Side-chain swaps in a minibinder for a Vibrio N-acetyltransferase domain

The target is an N-acetyltransferase domain-containing protein from Vibrio.

Target sequence: MPASSHSYLFSLHSVLKSSRYEEQLVALFQQEWSDFTHESLNMANTPEAIVVERNNEVVAGIAFTRYPAPDDPNVQALWLNAVYVKSKYRGLGLARRLVLAAIQEAYKISEPALYAYTNVGGMYEKLSWEKVAKEEENEVGHSVYRYKLDAMPSSVP

Starting binder sequence: MSPSRGGFPFPFGNQRIGVEYARLLLRRAARSPAADREELERLVEEIEDIRRRVEAGEDPEVLRRALAEFDERLLAFLREVIARARR

The two are predicted to dock like this:
Amino acid sequence: MPASSHSYLFSLHSVLKSSRYEEQLVALFQQEWSDFTHESLNMANTPEAIVVERNNEVVAGIAFTRYPAPDDPNVQALWLNAVYVKSKYRGLGLARRLVLAAIQEAYKISEPALYAYTNVGGMYEKLSWEKVAKEEENEVGHSVYRYKLDAMPSSVP
Amino acid sequence: MSPSRGGFPFPFGNQRIGVEYARLLLRRAARSPAADREELERLVEEIEDIRRRVEAGEDPEVLRRALAEFDERLLAFLREVIARARR
């Protein structure tokens, strides 16, 4: 029963000290978003991207960016820029692990909140993110979610 | 099945999602009585033009610059809406 502890098959790494992780992650994201670049991973004032590795292969990743907060354009908020898991590794909780790790990175830099604009809001809701501006139209399937960072991160699996 | 997007709508990363988010912000602004209607209409026309160009496969570099210029005007507009609403 490897399912309950899939974690022993996968390791998470910040993309700060390995060019092979960065190259693999950019290529991975480009499968979904062809205009993704190395510059997209290296946004100013953001944590390093995080990858999931299995047997020296990057199989999933998450990246950050900066953009004004949805309810106050004078606040430069931290956002998740991209979250992607290779199709053959989906359904194993890797995206959940990446989002939880991203929350820890935001905490380390004393960020007050973390934002996402996503069409998979159910996963975020299960992780205690809140939907922002609930009156927003959801015609395109994406909604804004926010995780407020308190004194102690509460979502570690 | 994995969450594919949750990040920055402008000016980096994912132009298609950035356009969708900009359209969302403009729809929200349209509900505010503090929003300058003439400027709102100009921004809506501009982002709809950019959306069509993205869908048509225009050069990503040209679109990136167009989106960056649009983003500056969008943010200035949104800040003014908030400022007027708080008066």

Every structure and every verdict on binding here is a prediction from a modeled interface, not a measurement.

The first mutant, I17→L, is predicted to be neutral. In the binder's first helix, I17 rests against the target's Y117 and H142, whereas leucine keeps only the H142 contact. A hydrophobic side chain of the same size seems to serve about as well, and the starting design is retained.

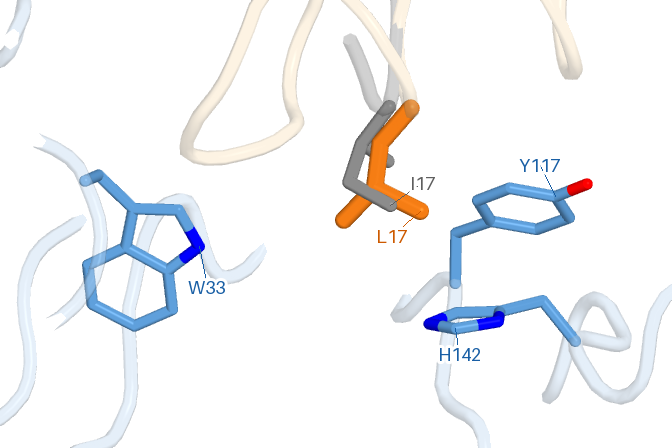
I17→L near the target's W33, Y117 and H142, with the old side chain gray, the new one orange and target residues blue. Dashes in these pictures mark polar contacts in a single prediction; only those that persist from model to model count as bonds in the text.

The pair F10→V and D71→E is strongly disfavored by the calculation. The binder's loop residue F10 and third-helix residue D71 both lie against the target's Y67, and D71 also hydrogen-bonds to it. The mutant yields no reliable placement on the target, so its contacts cannot be read, and neither swap can be singled out.

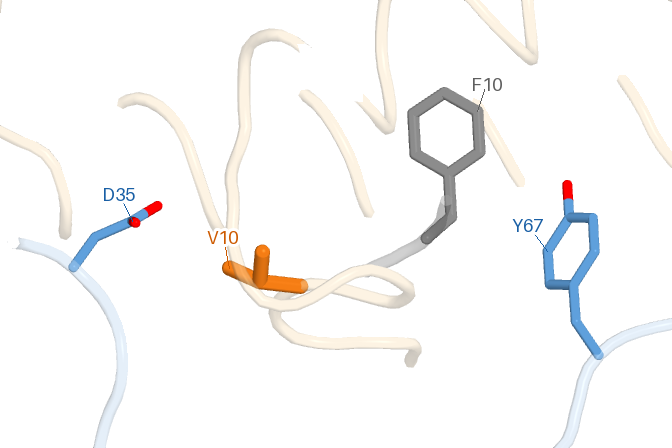
F10→V, overlaid on the earlier pose, with the target's D35 and Y67.

I82→H is predicted to boost binding. Isoleucine at this third-helix position touches the target's P73, while histidine meets both P73 and D72. A polar ring plausibly suits a loop that pairs a proline with an acid. This mutant becomes the best design so far.

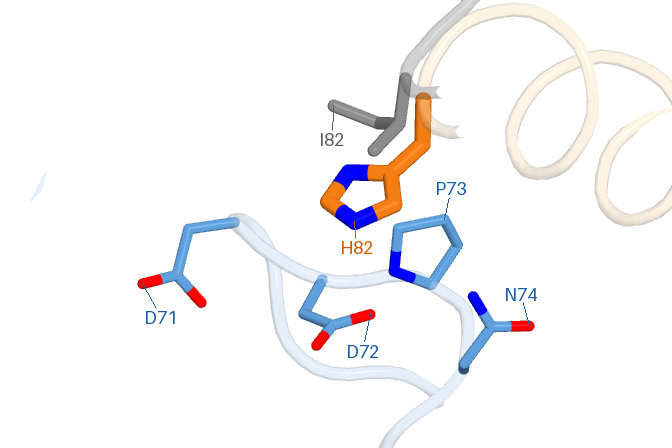
I82→H beside the target's D71, D72, P73 and N74.

With F12→A and G13→N together, predicted binding is stronger. In the binder's loop, F12 leans on the target's Y117, and its replacement only brushes the target's N81. Where glycine made glancing contacts, N13 nestles against the target's W33, F36 and A82, hydrogen-bonds to W33 and to the backbone of N81, and pairs its own backbone with that of N81. These gains may outweigh both the lost aromatic contact and a new approach of like charges, the binder's E20 and the target's E139. Both swaps join H82 in the best design so far.

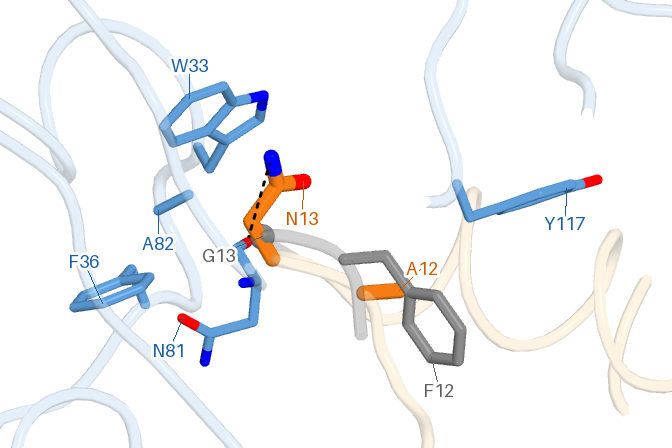
G13→N and F12→A with the target's W33, F36, N81, A82 and Y117.

D71→S is predicted to diminish binding sharply. The binder's aspartate hydrogen-bonds to the target's Y67 and sits snugly against it, but serine hardly reaches it. A carboxylate is a good acceptor for a tyrosine hydroxyl, and the shorter, uncharged side chain appears to be no substitute. D71 stays.

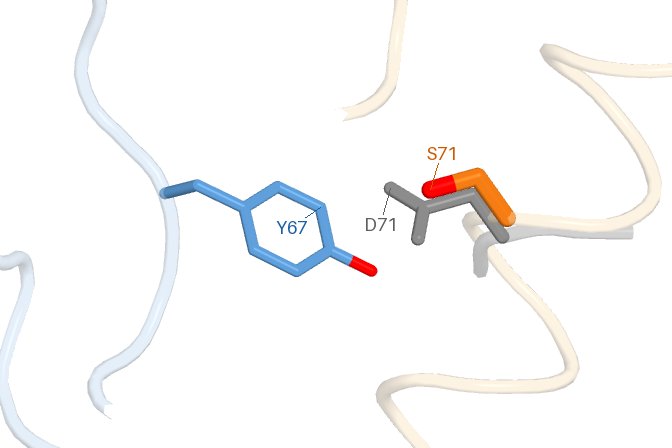
D71→S next to the target's Y67.

N14→S leaves predicted binding essentially unchanged. Both side chains at this binder loop position rest on the target's W33, suggesting that the amide is dispensable. The binder's E20 is no longer close to the target's E139, without evident benefit, and N14 is kept.

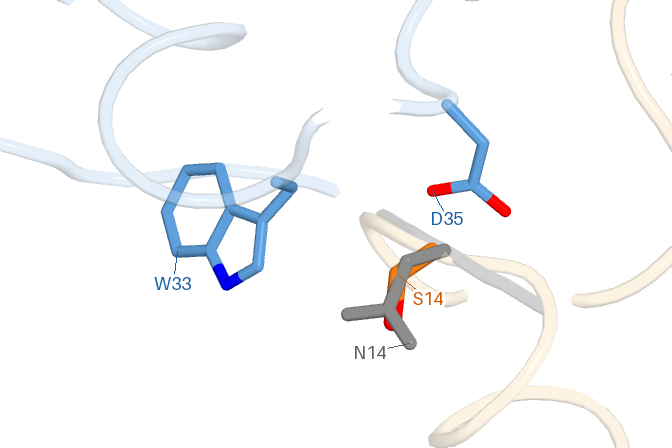
N14→S with the target's W33 and D35.

The Q15→P mutant is predicted to bind much worse. In the binder's first helix, Q15 contacts the target's D35 and hydrogen-bonds to it through the backbone. Proline, which has no backbone NH to donate, only grazes D35. The binder shifts and its N13 loses hold of the target's W33, so the damage seems to spread beyond one bond.

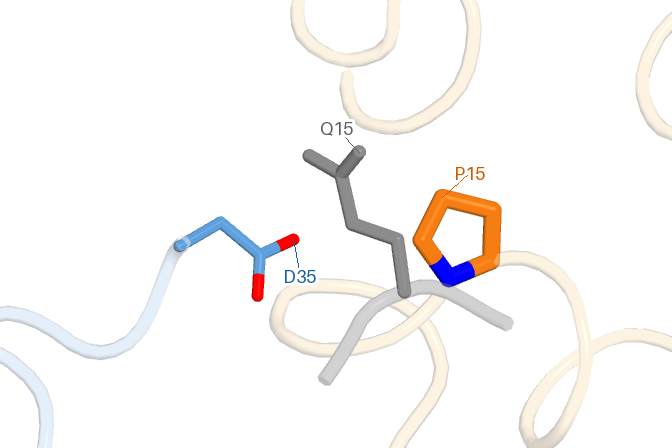
Q15→P beside the target's D35.

D71→I is predicted to be highly deleterious. Isoleucine cannot reproduce the hydrogen bond from the binder's D71 to the target's Y67, which may be the cause, although the modeled placement is too uncertain to show what it does instead.

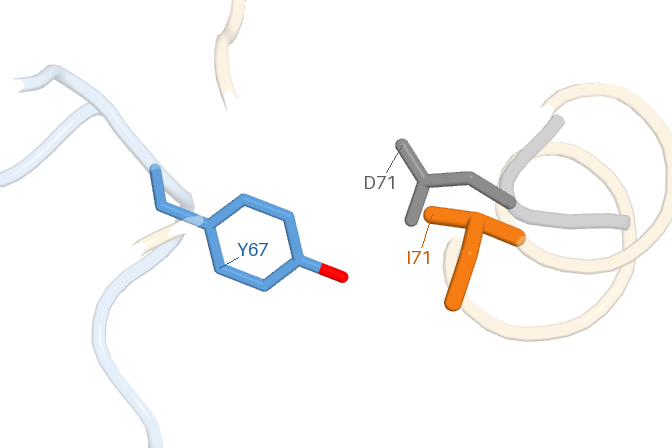
D71→I with the target's Y67.

Combining R5→E with D71→S gives far weaker predicted binding. Binder position 5, in the loop, has no consistent contact with either charge, while S71 again forfeits the bond to the target's Y67. The binder moves, and its R31 loses a salt bridge to the target's E135. Since D71→S is costly alone, little can be concluded about R5→E.

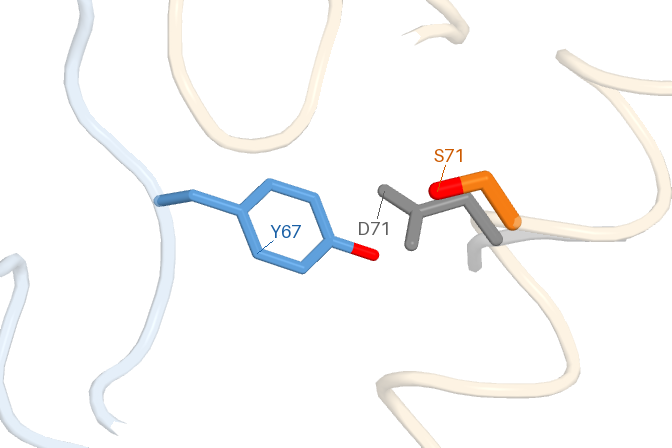
D71→S, from the mutant also carrying R5→E, near the target's Y67.

The reversion N13→G is predicted to diminish binding. Glycine makes a backbone hydrogen bond to the target's D35 but gives up the asparagine's network with W33, F36, N81 and A82. The binder's Q15 also loses its bond to D35, and a new salt bridge from its R27 to the target's E139 does not make up the difference. Because A12 remains, this mutant shows that N13 contributes in its own right, and it is kept.

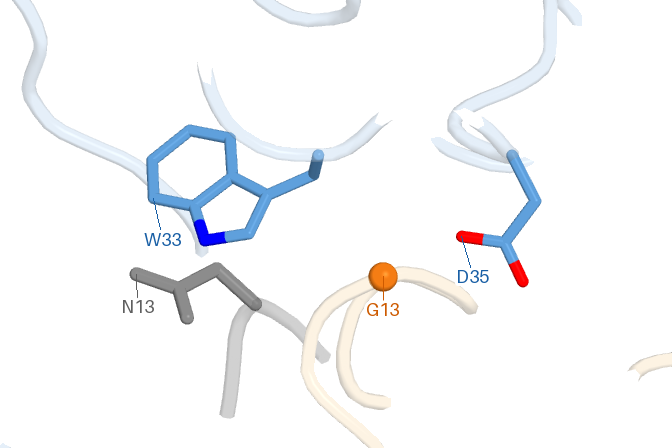
N13→G, with the earlier binder overlaid on the new pose, near the target's W33 and D35.

The calculation heavily disfavors I17→G with D71→S. Glycine strips away the binder side chain that covers the target's Y117 and H142, and may also loosen the first helix. Serine once more falls short of the target's Y67, so any separate cost of G17 is hidden.

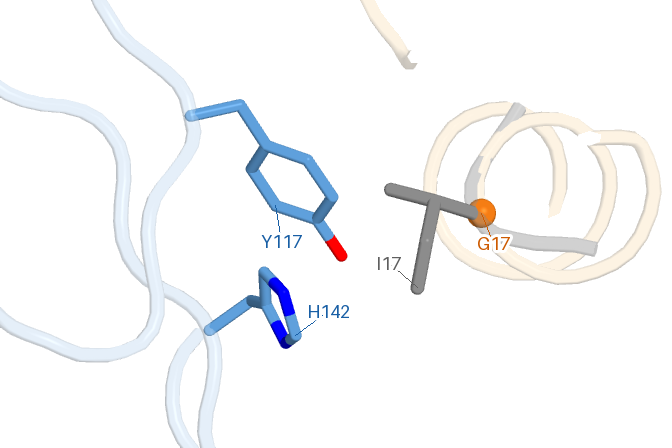
I17→G with the target's Y117 and H142.

G18→A paired with D71→S is predicted to bind far worse. Neither glycine nor alanine at this first-helix position engages the target consistently. The binder loses hydrogen bonds from position 71 to the target's Y67 and from N13 to the target's W33, and the serine could account for the outcome by itself.

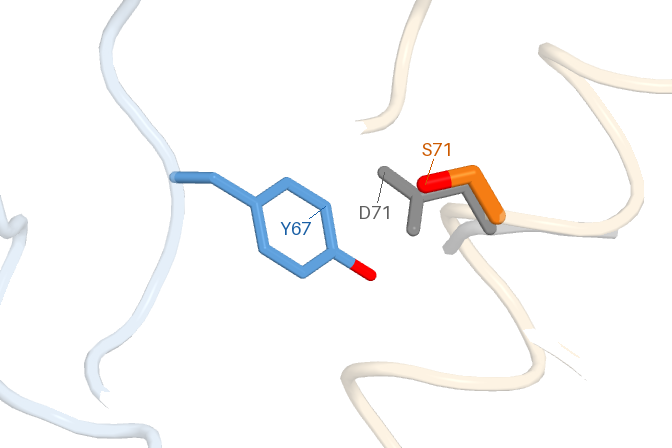
D71→S, from the mutant also carrying G18→A, beside the target's Y67.

For E55→R with D71→S, predicted binding is much weaker. In the binder's second helix, E55 has no lasting target contact, whereas arginine forms a salt bridge with the target's E139. That pairing is chemically sensible, but it does not rescue a mutant that has lost hydrogen bonds from position 71 to the target's Y67 and from R28 to the backbone of the target's P70.

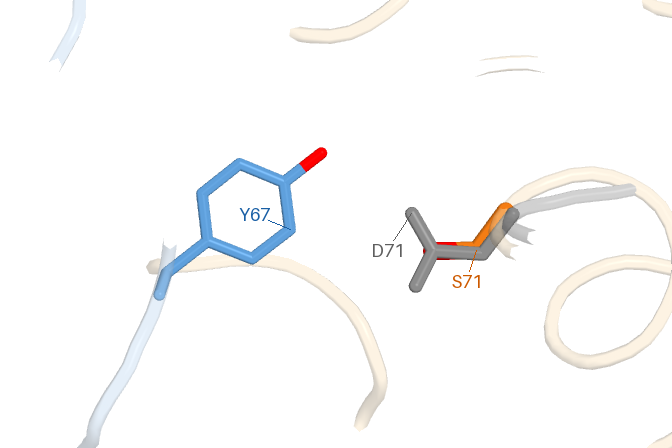
D71→S, from the mutant also carrying E55→R, with the target's Y67.

G6→L and L75→Y together are predicted to be strongly deleterious. The binder's loop glycine skims the target's T37 and E39, and leucine finds no regular partner. In the third helix, L75 touches the target's P68, while tyrosine also reaches Y67 and P73. The binder shifts, however, and its F10, P11 and N13 lose contacts with the target's Y67, W79 and W33, respectively. Either swap could be responsible.

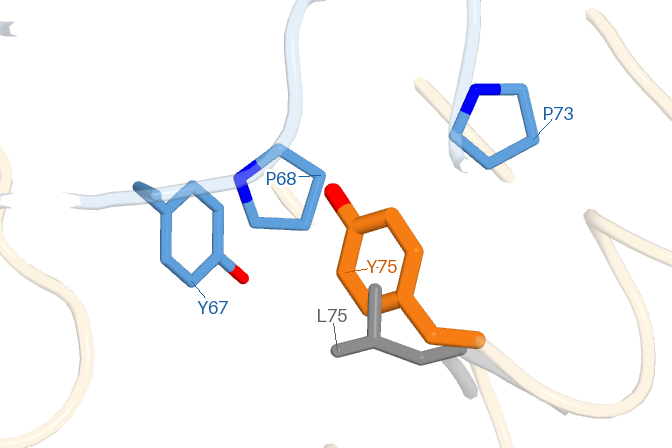
L75→Y among the target's Y67, P68 and P73.

F10→K with R28→E is predicted to diminish binding greatly. The binder's F10 lies on the target's Y67, but lysine meets T65 instead. In the first helix, R28 hydrogen-bonds to the backbone of the target's P70 and touches A133, whereas glutamate, unable to donate such a bond, just brushes K134. The binder settles differently, and the two swaps' effects cannot be separated.

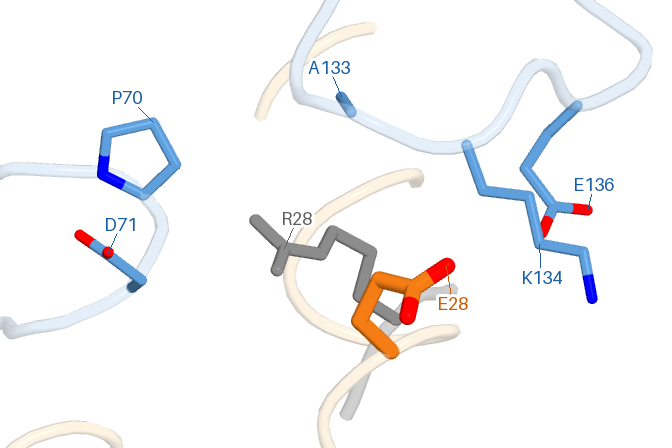
R28→E with the target's P70, D71, A133, K134 and E136.

A12→Q is strongly disfavored by the calculation. Alanine in the binder's loop lightly touches the target's N81, and glutamine touches S40 and M43 just as lightly. The binder is displaced, taking P11 off the target's Y67 and W79 and breaking the bond from N13 to the target's W33. Size alone is a doubtful explanation, since earlier designs accommodate phenylalanine here. The long polar side chain may instead disturb how the loop sits.

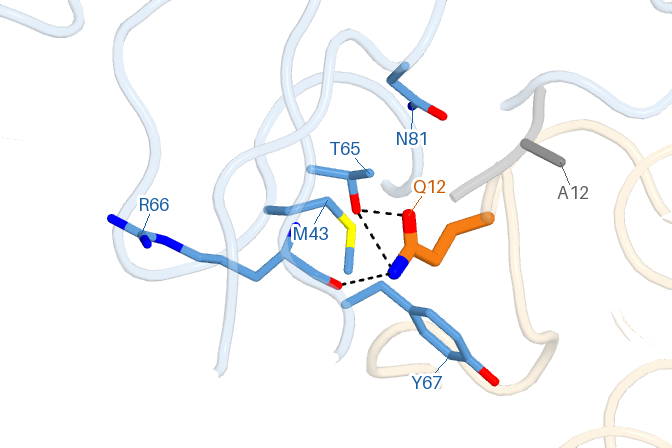
A12→Q, with the earlier binder overlaid on the new pose, near the target's M43, T65, R66, Y67 and N81.

The L25→V mutant is predicted to bind much worse. In the binder's first helix, L25 has only a marginal contact with the target's Y67, and valine has no dependable one. That small difference does not explain the result. The pose changes and the binder's P11 and N13 lose contacts, perhaps because the shorter, β-branched valine supports the helix less well.

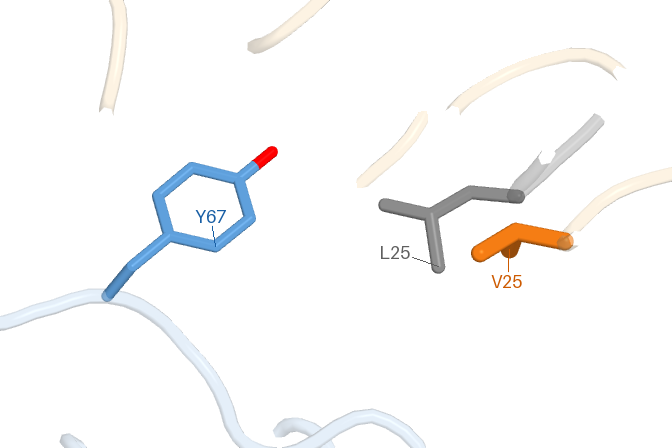
L25→V near the target's Y67.

The best design overall carries F12→A, G13→N and I82→H. It is predicted to bind far better than the starting design, with a confidently modeled interface.

Final binder sequence: MSPSRGGFPFPANNQRIGVEYARLLLRRAARSPAADREELERLVEEIEDIRRRVEAGEDPEVLRRALAEFDERLLAFLREVHARARR

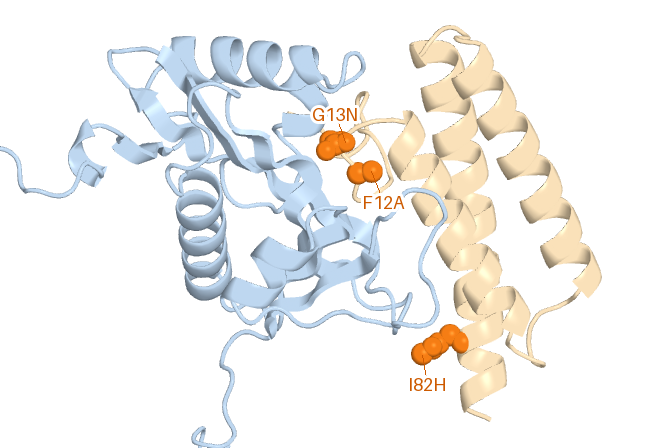
The final complex, with the target pale blue, the binder pale orange and side chains that differ from the start as orange spheres.

The predictions favor a binder that surrounds the target's Y67, with aspartate at position 71 to hydrogen-bond to it and F10, P11 and Y21 against its ring. They favor asparagine at binder position 13 to engage the target's W33 and N81, a backbone at position 15 able to bond to the target's D35, and histidine at position 82 against the target's D72 and P73. Binder position 17 accepts isoleucine or leucine beside the target's H142, and position 14 accepts asparagine or serine. The binder's R23 and R31 pair with the target's E139 and E135, and its R28 and R79 bond to the backbone at the target's P70 and P73, although none of these arginines is tested alone.

The calculations argue against serine or isoleucine at binder position 71, glycine at 13, proline at 15, glutamine at 12 and valine at 25. Many of the poorest mutants displace the binder's loop, so the predictions favor preserving its fit against the target's W33, Y67 and W79 over adding contacts elsewhere.